Scientist: The target is an HxlR family transcriptional regulator from Sinomicrobium oceani: MPFSTRETSEKTNVKPVSVLFDLLGRSRAVDILWYLSSGTRTFRKLRDHCSPVSPTTLDKRLKELIQGCLIEKIPEGYALTTQGKDILEILKPLEPWATQWASMFEKP

The starting binder is an antibody Fv: VH: EVQLVESGGGLVQPGGSLRLSCAASGYTFDDYDINWVRQAPGKGLEWMGWIDTDFGLTIYADSVKGRFTFSLDTSKSTAYLQMNSLRAEDTAVYYCARLPFILSAGYWGQGTLVTVSS VL: DIQMTQSPSSLSASVGDRVTITCKASQNISRQLAWYQQKPGKAPKALIYSASYLSSGVPYRFSGSGSGTDFTLTISSLQPEDFATYYCQQDDGDVYTFGQGTKVEIK

Here is the predicted structure of the unmutated complex.
């Protein structure tokens, strides 16, 4: 696990929040987490939601999120971990904030 | 401890076939792709492609597409590289690797030499 | 495919020198870049991943920096065991690409 290993925490001048931003900043990463907030999703449903995206790109994103301990594989597909649910609760206020923020770009 | 061990290299004539194995240990095999990388004598590293350990999704470099096939035996945490229609320019040390993701370092096997010679 | 160009292709340096190797990507790869060290007859050894994260057991004289298209590996004080070939590698797309390598030789 990135934060529990000596490799990620030892004198690398890398703050944990920067690691989080790297992970969440990957294409579709946050989108995948949000989609999973309403339940377990199969690879096919995730691919349809993220379209257009290649299956190999989607697979890579999912493995990155698993390595980051935010999602897990289960027999029914992919689901949020406790940490994945926690980070989504932290991100949730961004929705109304972003809606208001975006209105600033649309000038009459 | 993450370990990748290649085997199956050797001498083969042009046009021949050879199968390499990559035995993985020390981590959850299904969580990471397996990459194949080769290095011709005195040359740099050439990525050959990867195989997804969950679904068997594959991407091949153009240089090997159609001649080389990746496969898995997940019950043995092992990846295979089937090489067909071998050519002299395929002579190289072949590595399997778990290449870096955003959150993890890369790990390499020791390599296995394939010599294609007439 | 994303092309990775290293410079220089080779360099000569003395023990104690500061050595800088650069790697340029043909498109924005964010921080998805790794550095490897390879000695003759040996497998590549991971040095850096995600542009700046040191791999386990790598001495602190190695550091990586950069984001986007321009990346740097720095050896702050070259040691005898650091004479080797260094490769960068991107992992941003579906296709992974290595730089052509930089050979660091003793002066």
């Amino acid at each position: 696990m990135p934060f529990s290993t000596r490799e990620t925490s030892e004198k690398t001048n890398v703050k944990p929040v920067s690691v989080l931003f790297d992970l969440l900043g990957r294409s579709r990463a946050v989108d995948i987490l949000w989609y999973l907030s309403s339940g377990t999703r199969t690879f096919r449903k995730l691919r349809d939601h993220c379209s257009p995206v290649s299956p190999t790109t989607l697979d890579k994103r999912l493995k990155e999120l698993i390595q980051g301990c935010l999602i897990e594989k289960i027999p029914e597909g992919y689901a949020l971990t406790t940490q994945g649910k926690d980070i989504l609760e932290i991100l949730k206020p961004l929705e109304p904030w972003a809606t208001q923020w975006a209105s600033m770009f649309e000038k009459p | 401890e993450v370990q990748l061990v290649e085997s199956g290299g050797g001498l083969v004539q042009p046009g021949g076939s050879l199968r390499l194995s990559c035995a993985a240990s020390g981590y959850t095999f299904d969580d990471y792709d397996i990459n194949w990388v080769r290095q011709a004598p005195g040359k740099g590293l050439e990525w050959m492609g990867w195989i997804d350990t969950d679904f068997g999704l594959t991407i091949y470099a153009d240089s090997v597409k159609g001649r080389f096939t990746f496969s898995l035996d997940t019950s043995k945490s092992t990846a295979y590289l089937q090489m067909n229609s071998l050519r002299a320019e395929d002579t190289a040390v072949y590595y399997c690797a778990r290449l870096p993701f955003i959150l993890s370092a890369g790990y390499w096997g020791q390599g296995t030499l394939v010599t294609v010679s007439s | 495919d994303i092309q990775m160009t290293q410079s220089p292709s080779s360099l000569s340096a003395s023990v104690g020198d500061r050595v800088t190797i650069t790697c340029k990507a043909s498109q924005n790869i964010s921080r998805q870049l790794a550095w490897y060290q390879q000695k003759p007859g040996k497998a590549p050894k991971a040095l850096i991943y995600s542009a700046s994260y040191l791999s386990s057991g790598v001495p602190y004289r190695f550091s990586g920096s950069g984001s986007g298209t321009d990346f740097t590996l720095t050896i702050s004080s070259l040691q005898p065991e650091d004479f080797a070939t260094y490769y960068c590698q991107q992992d941003d797309g579906d296709v992974y690409t290595f730089g052509q390598g930089t050979k660091v030789e003793i002066k």

Where do they meet?

Colleague: Mostly on target helices carrying D22, T56, D59, K60, K63, E64 and Q67, with R26 in a loop and K73 on a strand. H: and L: mark the binder's heavy and light chains, numbered sequentially; target residues have no prefix. All structures and outcomes here are computed, not measured. Each design is compared with the reference, the best so far.

Scientist: H:D31 in CDR-H1 grazes K63, I66 and Q67. H:D52 in CDR-H2 forms a salt bridge with K63 but lies against D59. Do H:D31G and H:D52T together hurt or help binding?

Colleague: They are predicted to help, and become the reference. Both new residues touch the target only lightly, while H:D54 switches its salt bridge from K73 to K63. Less repulsion near D59 may explain the gain, but neither substitution can be credited alone.

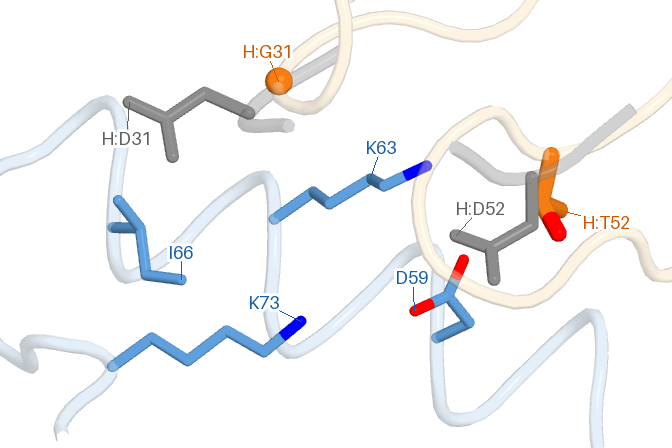
H:D31G and H:D52T near D59, K63, I66 and K73, with old side chains gray, new ones orange and target residues blue. Throughout, dashed lines are the polar contacts of just the one model drawn; only those that persist from model to model count as bonds in the text.

Scientist: H:T53 in CDR-H2 just brushes K63. With H:T53S, would the complex be more or less stable?

Colleague: Much less stable, by prediction. No reliable binding arrangement emerges. So slight a contact doesn't explain that; perhaps threonine's methyl group supports the loop's shape.

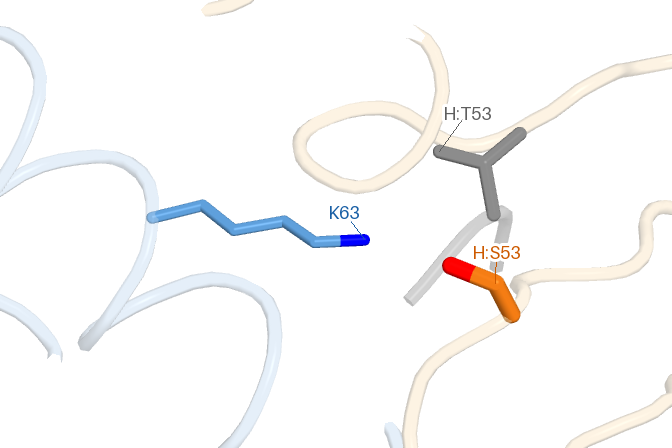
H:T53S beside K63.

Scientist: L:D94 in CDR-L3 hydrogen-bonds to S54, T56 and T57. Is L:D94N favourable for binding?

Colleague: Neutral in the prediction, so the reference stays. Asparagine keeps only the bond to T56. It is nearly aspartate's shape, which suggests that shape matters more here than charge.

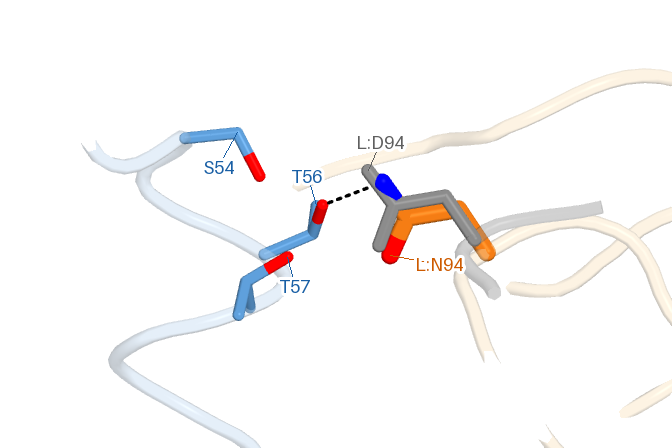
L:D94N with S54, T56 and T57.

Scientist: L:D91, also in CDR-L3, bonds to K60 through its backbone. Does L:D91G hurt or help?

Colleague: It helps predicted binding and is carried forward. The backbone bond survives, and H:D54 regains its salt bridge with K73. Glycine may let the loop settle more easily, or remove a charge that was costly to bury.

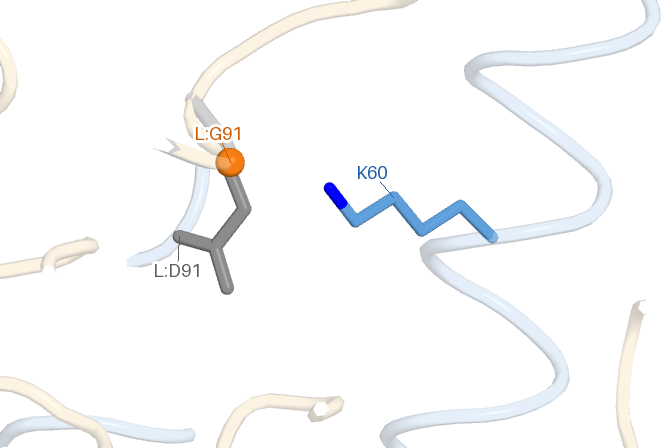
L:D91G beside K60.

Scientist: H:I102 in CDR-H3 nestles against D22, L23, R26 and E64. What does H:I102V do to stability?

Colleague: The modelled complex is more stable, making this the reference. Valine keeps the same neighbours, and H:F101 now reaches K60. A branched hydrophobic side chain one carbon smaller probably fits this spot more comfortably.

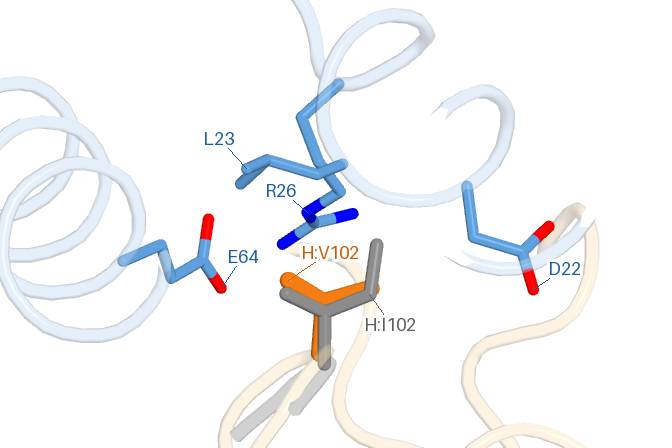
H:I102V among D22, L23, R26 and E64.

Scientist: H:F101 lies against K60, K63, E64 and Q67. Is H:F101Y a favourable change?

Colleague: Yes, it is predicted to be favourable, and it is kept. Tyrosine stays against K60, E64 and Q67 but leaves K63. The ring can still cover their aliphatic portions, and its hydroxyl may suit the polar surroundings, although no new hydrogen bond from it appears.

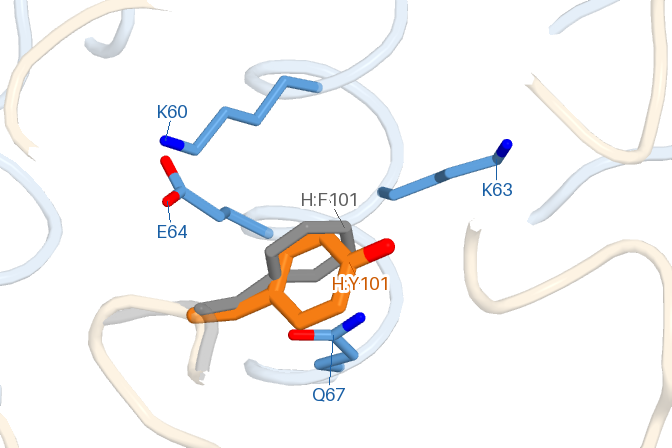
H:F101Y with K60, K63, E64 and Q67.

Scientist: L:D94 now rests on T56 as well as bonding to S54, T56 and T57. Does L:D94Q hurt or help?

Colleague: It hurts predicted binding badly. Glutamine still bonds to S54 and T56, but the backbone bonds from L:D92 to R26 and L:G93 to K60 disappear. Since asparagine is tolerated, the extra length probably displaces the loop.

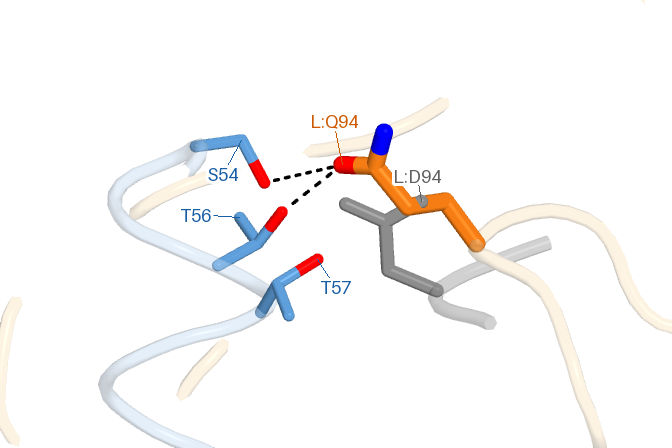
L:D94Q with S54, T56 and T57.

Scientist: H:S104 in CDR-H3 hydrogen-bonds to Q67. Would H:S104D make the complex more or less stable?

Colleague: About equally stable as modelled, so serine stays. Aspartate touches Q67 without the hydrogen bond, while H:L103 picks up contact with M1. Either the bond matters little or the new contact offsets its loss.

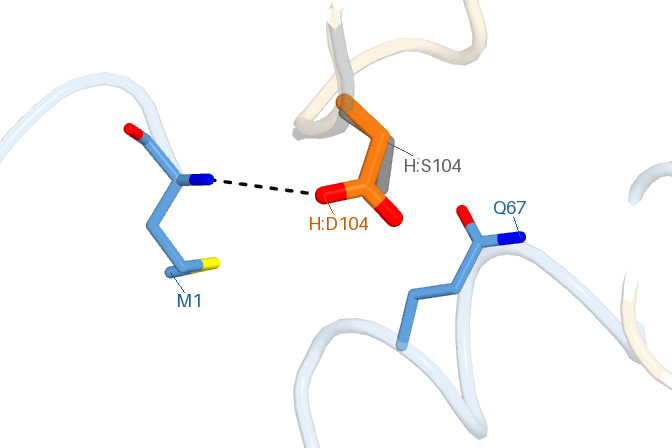
H:S104D with M1 and Q67.

Scientist: H:F55 in CDR-H2 leans on F43 and D59. Is H:F55L favourable?

Colleague: It is expected to be neither favourable nor harmful, and isn't adopted. Leucine reaches both residues too, so hydrophobic bulk seems sufficient without an aromatic ring.

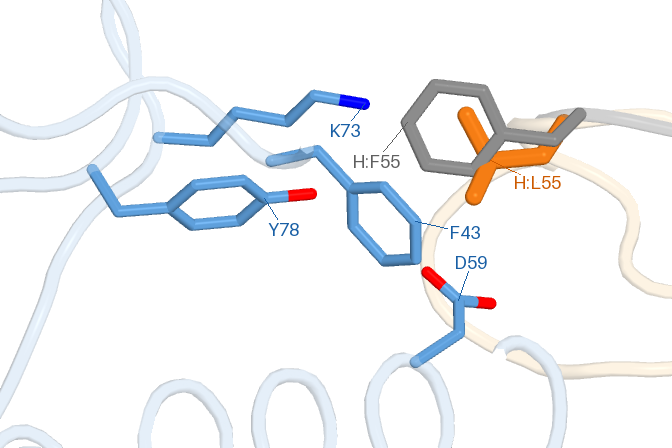
H:F55L near F43, D59, K73 and Y78.

Scientist: L:Q32 in CDR-L1 sits against R26. Does L:Q32Y hurt or help?

Colleague: The prediction is that it hurts. Tyrosine keeps the R26 contact and bonds to the backbone of D22, while L:G91 gains a backbone bond to R26. But L:D92 and L:G93 lose their backbone bonds to R26 and K60, so the ring may crowd CDR-L3.

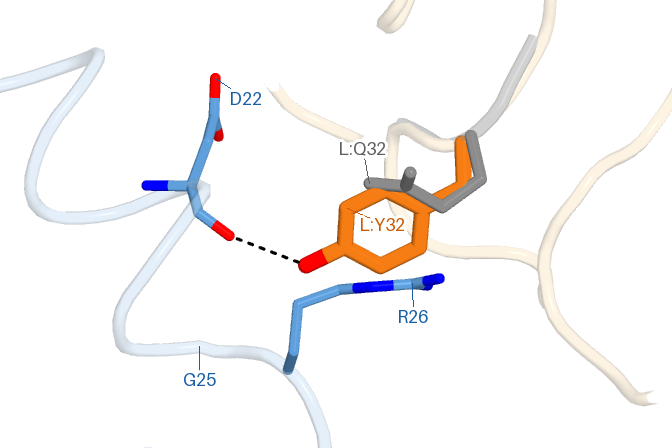
L:Q32Y near D22, G25 and R26.

Scientist: L:D92 holds R26 through a salt bridge and a backbone bond, and the backbone of L:G93 bonds to K60. How stable is the complex with L:D92G and L:G93Q?

Colleague: Less stable in the prediction. Glycine at L:92 makes no lasting contact, and the glutamine only skims K60. Losing the grip on these basic residues is a likely cause, though the substitutions' shares can't be separated.

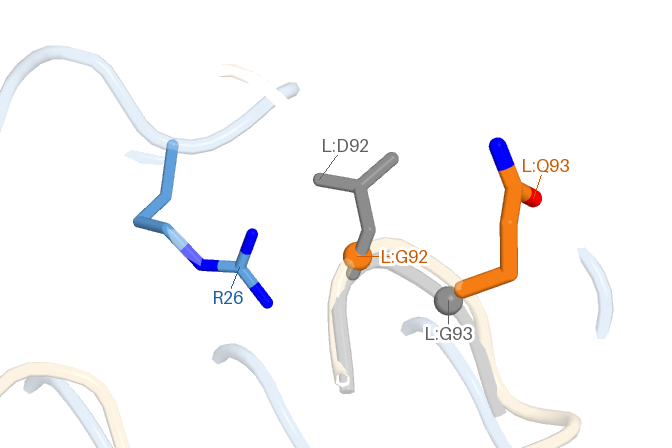
L:D92G and L:G93Q near R26.

Scientist: H:D54 sits near D59 and forms salt bridges with K63 and K73. L:Y53 in CDR-L2 covers V14 and V19 and hydrogen-bonds to D22. Are H:D54H and L:Y53V favourable together?

Colleague: No, they are predicted to be strongly unfavourable. Histidine touches and hydrogen-bonds to K73, but the salt bridges are gone. Valine retains V14 and loses V19 and D22. H:T52 gains bonds to D59 and K63, apparently too little to compensate. Either substitution could be responsible.

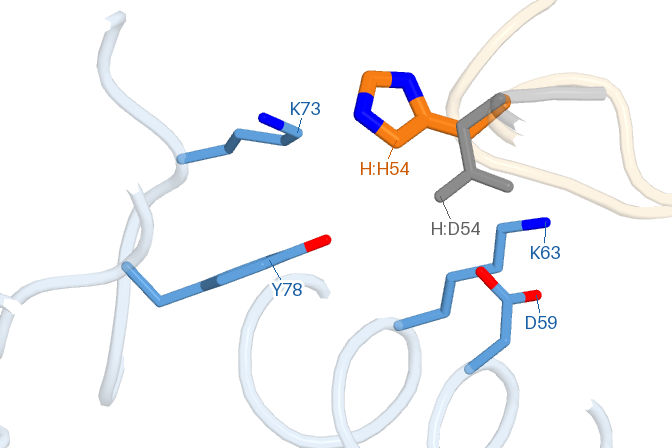
H:D54H among D59, K63, K73 and Y78.

Scientist: L:D94 still lies on T56, bonded to it and to S54 and T57. Does L:D94T hurt or help?

Colleague: It hurts computed binding. Threonine touches T56 but makes none of those hydrogen bonds. With glutamine apparently too long and threonine branching too near the backbone, the position seems to need the reach of aspartate or asparagine.

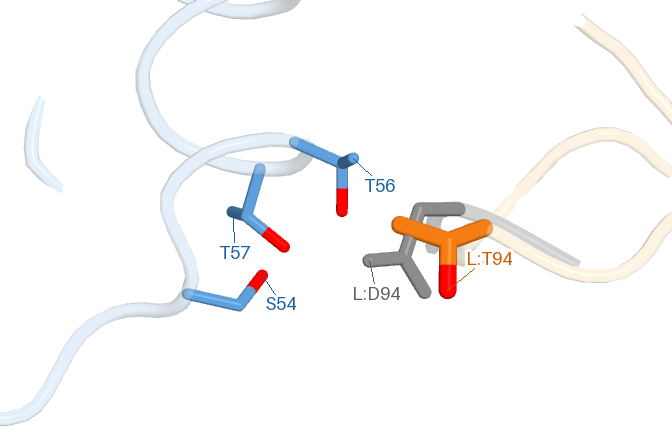
L:D94T with S54, T56 and T57.

Scientist: Take L:Y53 again, with its contacts to V14, V19 and D22. Is the complex more or less stable with L:Y53V alone?

Colleague: Less stable as modelled. Valine again keeps only V14, presumably being too short for V19 and lacking a hydroxyl for D22. The drop is smaller than with H:D54H included, suggesting that the histidine carries its own cost.

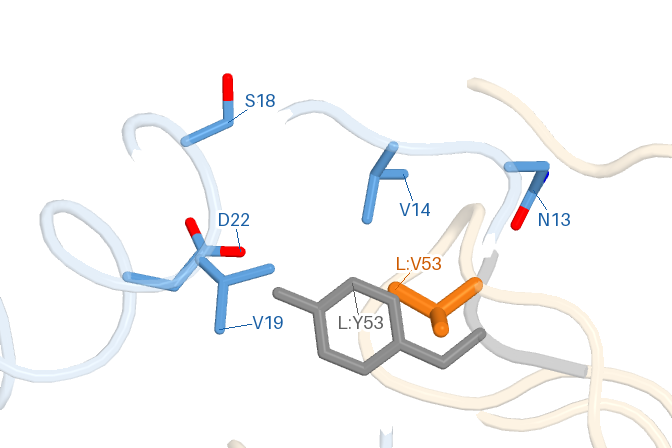
L:Y53V near N13, V14, S18, V19 and D22.

Scientist: H:Y101 spans K60, E64 and Q67. Is H:Y101T favourable?

Colleague: No, the prediction is unfavourable. Threonine touches and hydrogen-bonds to Q67 but loses K60 and E64. That bond apparently cannot replace the broad surface that either aromatic ring provides.

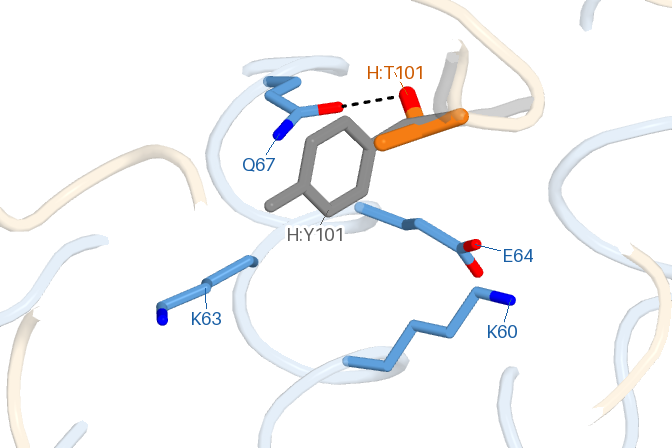
H:Y101T with K60, K63, E64 and Q67.

Scientist: Which design comes out best overall?

Colleague: The one carrying H:D31G, H:D52T, L:D91G, H:I102V and H:F101Y. It is predicted to bind far better than the start, with a confidently modelled interface.

Its sequence is: VH: EVQLVESGGGLVQPGGSLRLSCAASGYTFDGYDINWVRQAPGKGLEWMGWITTDFGLTIYADSVKGRFTFSLDTSKSTAYLQMNSLRAEDTAVYYCARLPYVLSAGYWGQGTLVTVSS VL: DIQMTQSPSSLSASVGDRVTITCKASQNISRQLAWYQQKPGKAPKALIYSASYLSSGVPYRFSGSGSGTDFTLTISSLQPEDFATYYCQQGDGDVYTFGQGTKVEIK

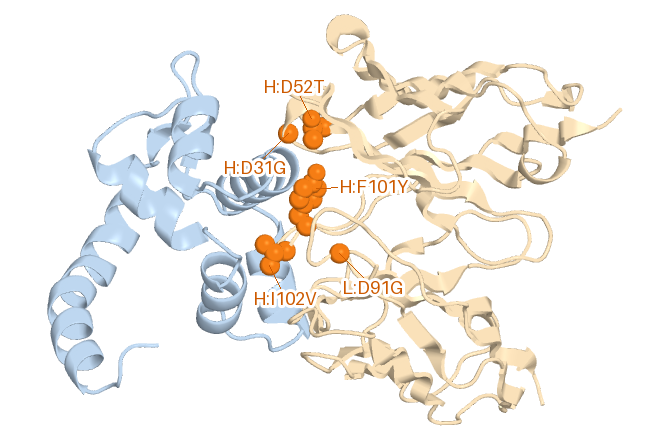
The whole final complex, with the target pale blue, the binder pale orange and side chains that differ from the start as orange spheres.

Scientist: So what does this target want from a binder?

Colleague: The predictions favour an aromatic ring at H:101 across K60, E64 and Q67, with tyrosine ahead of phenylalanine, and a compact valine at H:102 against L23 and its charged neighbours. L:Y53 suits the mixed surface of V14, V19 and D22, and H:55 accepts phenylalanine or leucine against F43.

Acidic residues seem useful where they meet basic partners: H:D54 with K63 and K73, and L:D92 with R26, though each is changed only in a paired design. Elsewhere the predictions favour dropping aspartate, with glycine at L:91 and the combination of H:G31 and H:T52. In CDR-L3 they favour backbone bonds to R26 and K60, and aspartate or asparagine at L:94 beside T56.

They argue against glutamine or threonine at L:94, tyrosine at L:32, shrinking H:Y101 or L:Y53, and even the modest change from H:T53 to serine.